The target is a bacterial protein disulfide reductase of the TlpA family, a group of thioredoxin-like proteins. Its binding site spans two helices and the loops that follow them, and the binder is a 123-residue nanobody.

Target sequence: MKRFWIIAVIAGLAYIAWSAFHFYTRPKVGESAPAFVLKDLSGREVAFPGEDPSPAIIHFWATWCGQCMSELISFNRFYDVYSNKGLKIFAISIDEEKQAVEAVMENMGFAFPVLLDSKGTASDLYRNVGVPETVIINSEGIIFERFVGAADWNSEKLHATIDTLFLRNGGKNVPEDKGTQGR

Starting nanobody: QVQLVETGGGLVQAGGSLRLSCAASGSTSSLKSMGWFRQAPGKEREFVATIYGIDGETYYADSVKGRFTISRDNGKNMVYLQMHSLKPEDTAIYYCAAAKLMTTGNEGYYDYWGQGTQVTVSS

One side of the site is largely polar: target I73, N76, R77, Y79 and D80 lie on a helix, with N84 in a loop beyond. On the other side, target E106, N107 and M108 end a helix that leads into a nonpolar loop of G109, F110 and A111.

Below, target residues are always introduced as "target". All others belong to the nanobody and are numbered sequentially, without an antibody numbering scheme. Every structure, and every gain, loss or tie in binding, is computed rather than measured. The starting nanobody serves as the current lead until a variant improves on it.

## Step 1: L101V and Y109R

Q: What's the binding verdict on L101V with Y109R, both in CDR3?

A: Favorable: stronger predicted binding, and both mutations enter the current lead. L101 rests on target G109 and A111, while the shorter valine also meets target F110. Y109 lies against target A111, whereas arginine forms a salt bridge with target D80, hydrogen bonds to target Y79 and S83, and packs against that tyrosine. M102 loses contact with target I73. A closer fit to the loop, the new charge pairing or both could explain the gain.

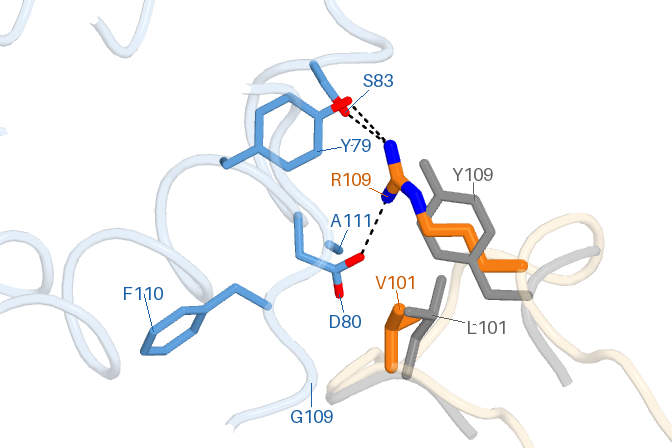
L101V and Y109R near target Y79, D80, S83 and G109 to A111, with old side chains gray, new ones orange and target residues blue. Here and below, any dashes link polar atoms that lie close in one sampled model; the description keeps to bonds found in a majority of the models.

## Step 2: V101I and R109Y

Q: Rate V101I with R109Y, both in CDR3: helps, hurts, or neutral?

A: Hurts badly, by prediction. Isoleucine keeps target G109 and A111 but misses target F110, as leucine does. The restored tyrosine only grazes the surface, giving up arginine's salt bridge and hydrogen bonds. New contacts of Y52 with target I73 and M102 with target M108 do not appear to compensate.

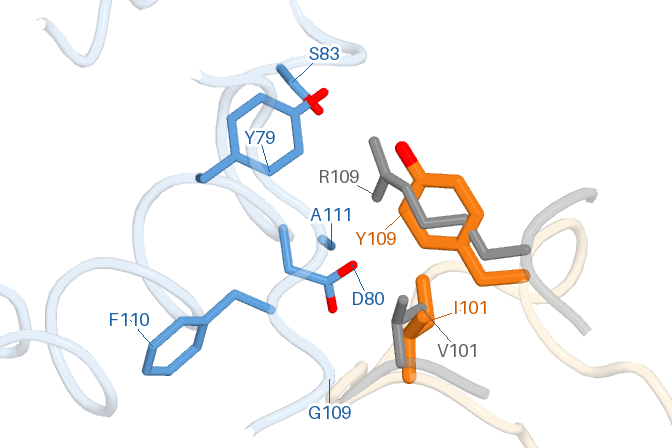
V101I and R109Y beside target Y79, D80, S83 and G109 to A111.

## Step 3: I54R and G105S

Q: Do I54R in CDR2 and G105S in CDR3 leave the target bound more firmly than the current lead does?

A: No, less firmly in the model. I54 sits against target M108, a good match of nonpolar side chains, while the charged arginine merely brushes target N107. Position 105 skims target D80 as either glycine or serine, so the lost methionine contact is the likelier cause.

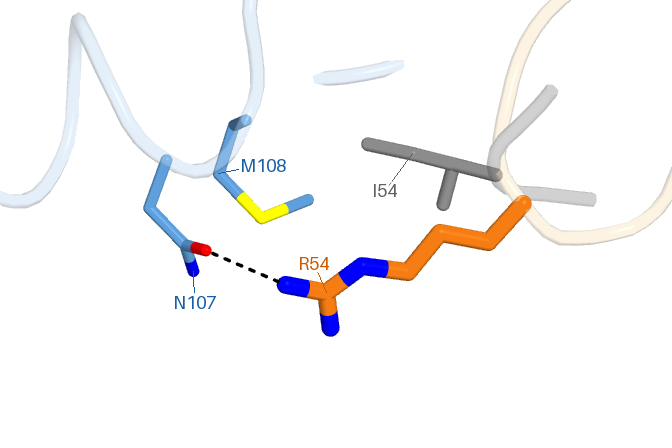
I54R with target N107 and M108.

## Step 4: K32Y and T104D

Q: Rank K32Y in CDR1 plus T104D in CDR3 against the current lead: which binds more strongly?

A: The current lead, by a wide predicted margin. Its K32 lies along target M108 and G109 and hydrogen bonds to the backbone of target N107. T104 bonds to target D80 through both backbone and side chain. The variant cannot be placed reliably, so its contacts are unknown. An aspartate may repel target D80, and a rigid ring may be a poor substitute for flexible lysine.

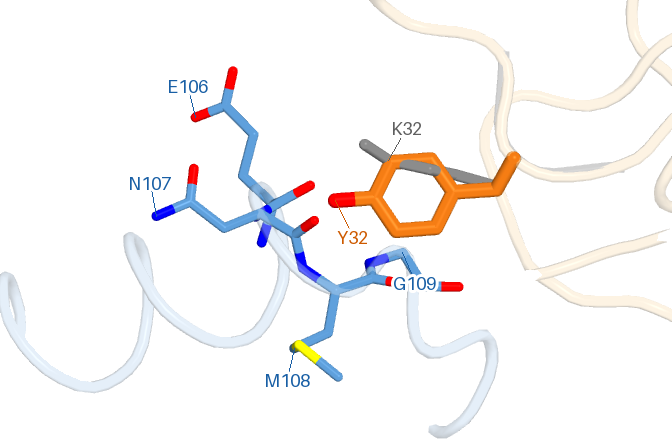
K32Y, with the variant laid onto the earlier design's pose, near target E106 to G109.

## Step 5: D55L and T103Y

Q: What's the verdict on D55L in CDR2 with T103Y in CDR3?

A: Unfavorable: much weaker predicted binding. In the current lead, D55 hardly reaches target I73, and T103 hydrogen bonds to target D80. No dependable arrangement emerges for the variant. Tyrosine might be too bulky at 103, but its effect cannot be separated from that of D55L.

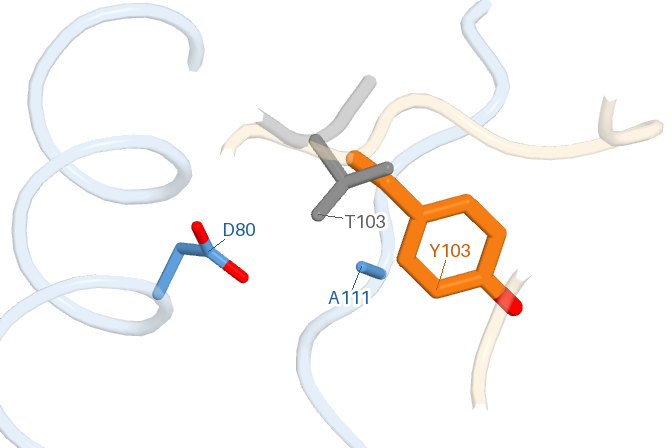
T103Y with target D80 and A111.

## Step 6: I54L and Y59Q

Q: Rate the CDR2 pair I54L and Y59Q: helps, hurts, or neutral?

A: Hurts, according to the prediction. Leucine fails to keep isoleucine's contact with target M108, suggesting that shape matters here as well as nonpolar character. Glutamine trades the ring's packing against target R77 for a hydrogen bond, and K32 loses its bond to the backbone of target N107.

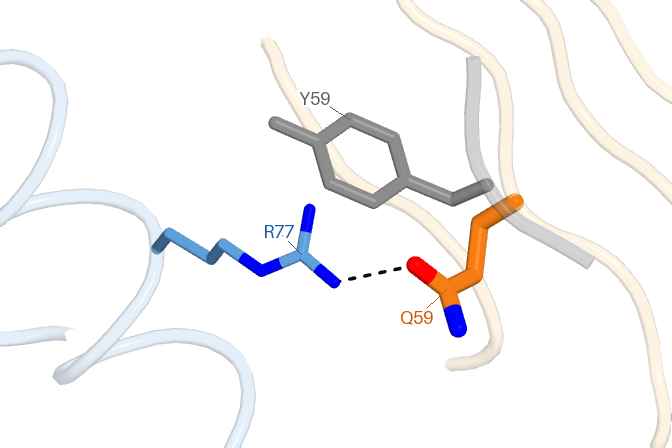
Y59Q beside target R77.

## Step 7: V101Q and R109N

Q: Is the target held more firmly with V101Q and R109N in CDR3?

A: No, far less firmly in the model. Glutamine retains target A111 but lets go of target G109 and F110, and its polar amide probably suits this loop poorly. The short, neutral asparagine only grazes target D80 and replaces none of arginine's bonds. Y52 gains contact with target I73, apparently too little to offset these losses.

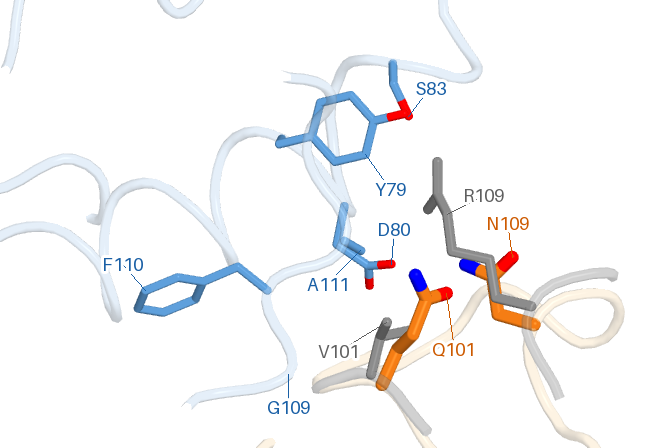
V101Q and R109N near target Y79, D80, S83 and G109 to A111.

## Step 8: Y52W and T103I

Q: Rank Y52W in CDR2 plus T103I in CDR3 against the current lead: which binds more strongly?

A: The variant is predicted to be stronger and becomes the current lead, keeping V101 and R109. Y52 only brushes target N76, whereas tryptophan lies against target R77, and a broad aromatic ring is a natural partner for arginine. Isoleucine gives up threonine's hydrogen bond to target D80 and makes only glancing contact with target D80 and A111.

Nearby, M102 gains packing against target N76, and T104 against target D80. R109 loses its salt bridge, its packing on target Y79 and its bond to target S83, but now bonds to the backbone of target A111. The added packing may outweigh the lost polar contacts, though neither mutation can be credited alone.

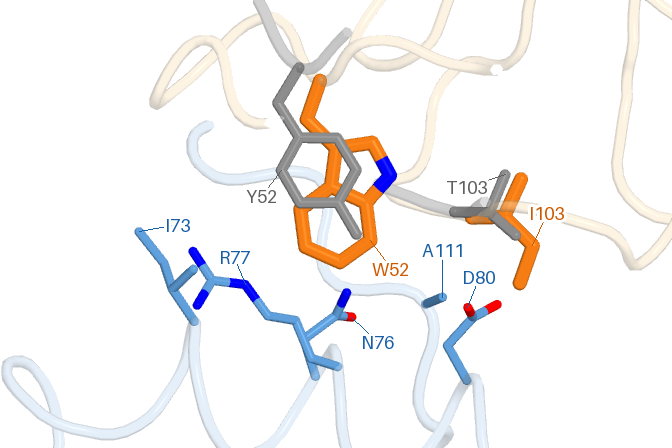
Y52W and T103I with target I73, N76, R77, D80 and A111.

## Step 9: D55P and G105N

Q: What's the binding verdict on D55P in CDR2 with G105N in CDR3?

A: Unfavorable: weaker binding is expected. Proline loses aspartate's faint contact with target I73, and asparagine adds a faint one with target D80. More tellingly, K32 and I54 both stop packing against target M108. Proline restricts the backbone and may reshape CDR2 next to I54.

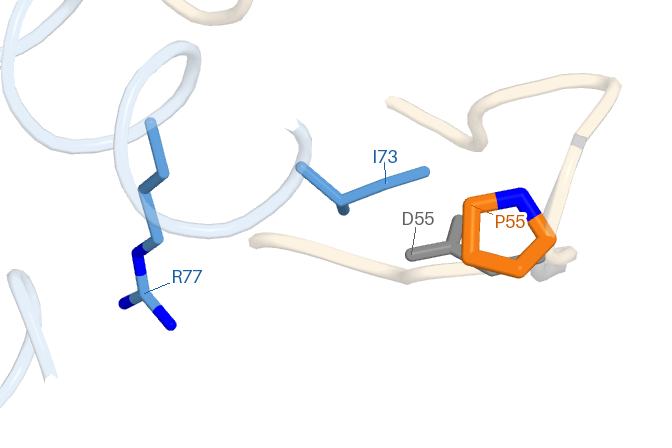
D55P near target I73 and R77.

## Step 10: G53W and G105N

Q: Rate G53W in CDR2 with G105N in CDR3: helps, hurts, or neutral?

A: About neutral, as computed, so neither mutation is kept. Position 53 has no lasting target contact before or after, N105 just skims target D80 and N84, and K32 loses its bond to target N107. Since G105N seems tolerated here, D55P is the likelier cause of the loss in step 9.

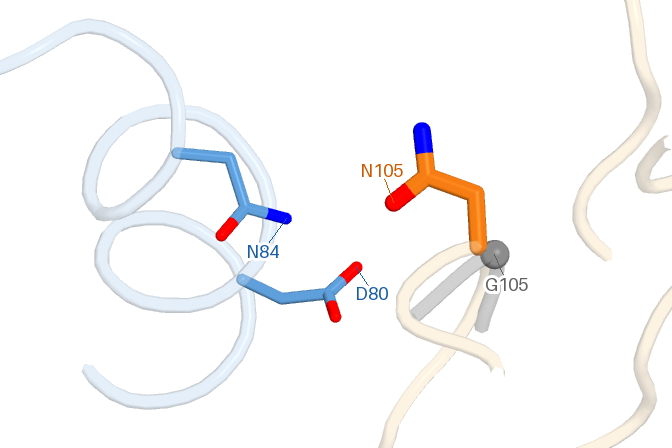
G105N beside target D80 and N84.

## Step 11: D55T and Y59Q

Q: Do D55T and Y59Q, both in CDR2, give a firmer hold than the current lead has?

A: No, the modelled hold is weaker. Threonine sits more fully against target I73 than aspartate does, and glutamine still packs against target R77. E57 gains a salt bridge with target R77 and M102 meets target I73, while T104 loses its packing on target D80. These contacts do not readily explain the decline, though Y59Q is also part of the losing pair in step 6.

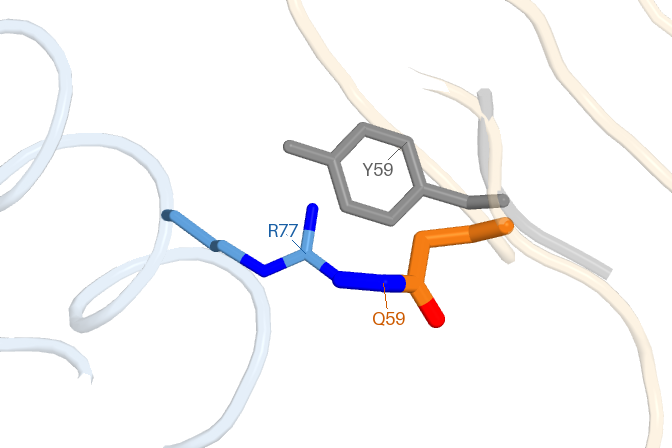
Y59Q with target R77.

## Step 12: Y59W and N106D

Q: Which binds more strongly, the current lead or the variant with Y59W in CDR2 and N106D in CDR3?

A: The current lead, by prediction. Tryptophan rests on target R77 as tyrosine does. N106 by now only brushes target N84, and aspartate loses even that. Such small changes leave the cause unclear, although a new negative charge near target D80 could be unfavorable.

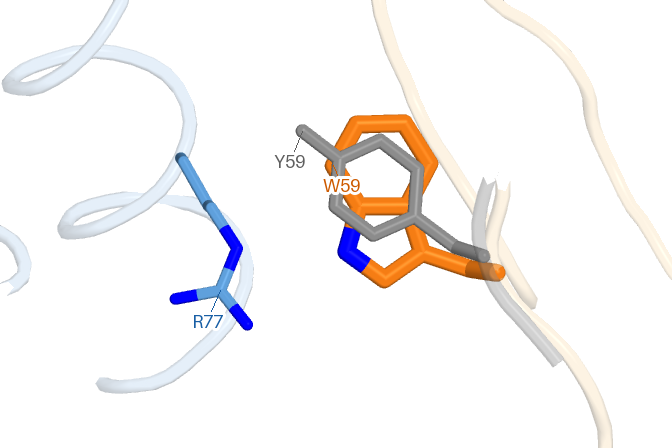
Y59W next to target R77.

## Step 13: V101N and I103L

Q: What's the verdict on V101N with I103L, both in CDR3?

A: Unfavorable: far weaker predicted binding, with no trustworthy placement on the target. In the current lead, V101 covers target G109, F110 and A111, while I103 makes only light contact with target D80 and A111. Putting a polar amide against the nonpolar loop is a plausible cause, but I103L may contribute.

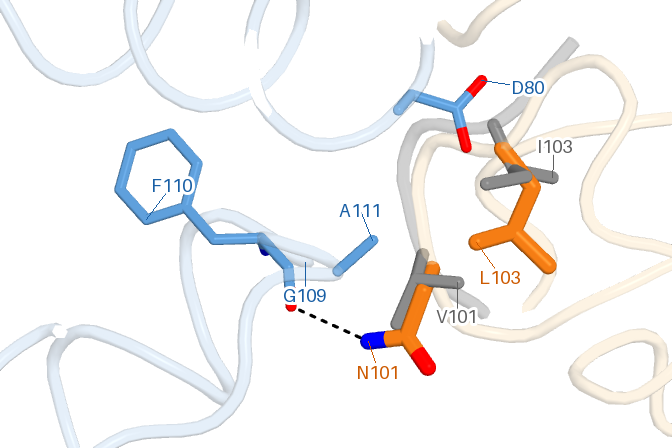
V101N and I103L with target D80 and G109 to A111.

## Step 14: W52L and V101L

Q: Rate W52L in CDR2 with V101L in CDR3: helps, hurts, or neutral?

A: Hurts greatly in the model. Leucine at 52 loses the ring's contact with target R77 and finds no steady replacement. Leucine at 101 again meets target G109 and A111 without target F110, and M102 stops packing against target N76. Both sides of the site thus lose packing, which probably explains the large drop.

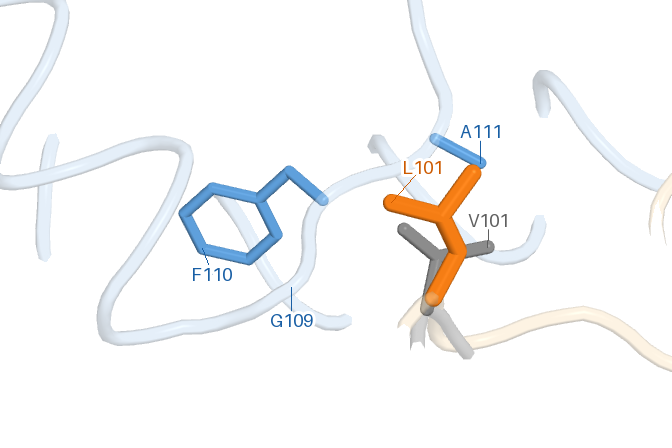
V101L, with the old binder laid onto the new pose, beside target G109, F110 and A111.

## Step 15: V101N and N106S

Q: Do V101N and N106S in CDR3 leave the target bound more firmly than the current lead does?

A: No, far less firmly by prediction, and the variant's position is too uncertain to read contacts from. Valine's fit against target G109 to A111 seems more to lose than the marginal contact of N106 with target N84. V101N gives the same result with a different partner in step 13, which points to it without isolating it.

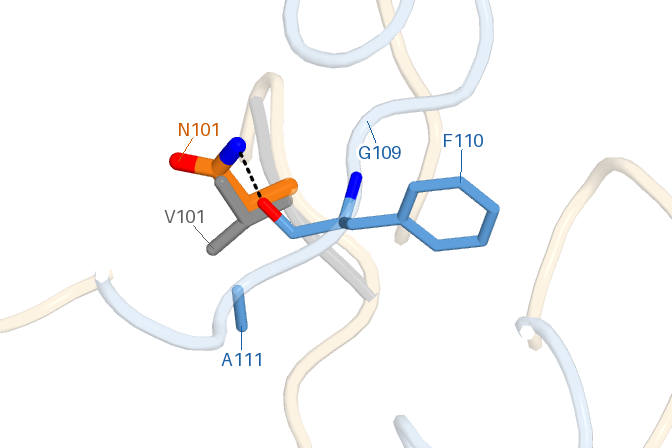
V101N near target G109, F110 and A111.

## What this target wants

The best design is the lead from step 8, carrying Y52W, L101V, T103I and Y109R. It is predicted to bind far better than the starting nanobody, and its interface is modelled with confidence.

Final nanobody: QVQLVETGGGLVQAGGSLRLSCAASGSTSSLKSMGWFRQAPGKEREFVATIWGIDGETYYADSVKGRFTISRDNGKNMVYLQMHSLKPEDTAIYYCAAAKVMITGNEGRYDYWGQGTQVTVSS

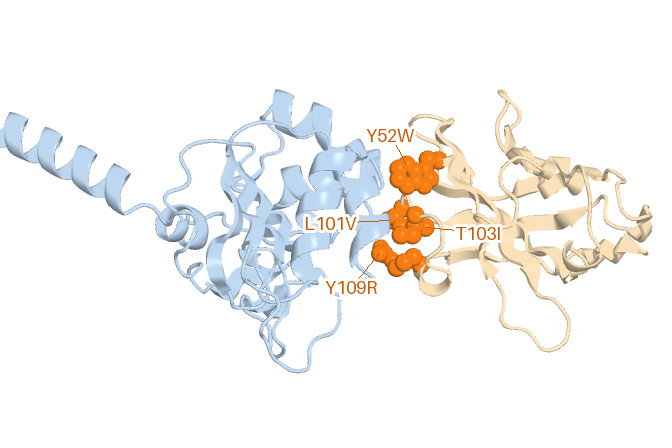
The whole final complex, with the target pale blue, the nanobody pale orange and the side chains that differ from the start as orange spheres.

The predictions favor a CDR3 that bridges both sides of the site. Position 101 does best with a small, branched, nonpolar side chain: of those tried, only valine is seen to contact target G109, F110 and A111 together. M102, never mutated, packs against target N76 and F110 and makes backbone hydrogen bonds to target N76 and G109. T104 offers a neutral hydrogen-bonding partner to target D80. Arginine is favored at 109, although it ends up bonded to the backbone of target A111 without its salt bridge, and position 103 can do without a hydrogen bond.

Around this core, the predictions favor aromatic W52 and Y59 against target R77, nonpolar I54 against target M108, and the long side chain of K32 along target N107 to G109.

They disfavor larger or polar residues at 101, added negative charge near target D80, tyrosine at 32 or 103, proline at 55, and replacements that give up the rings at target R77 or the packing on target M108. Because every mutation is tried with a partner, these preferences for single positions remain inferences.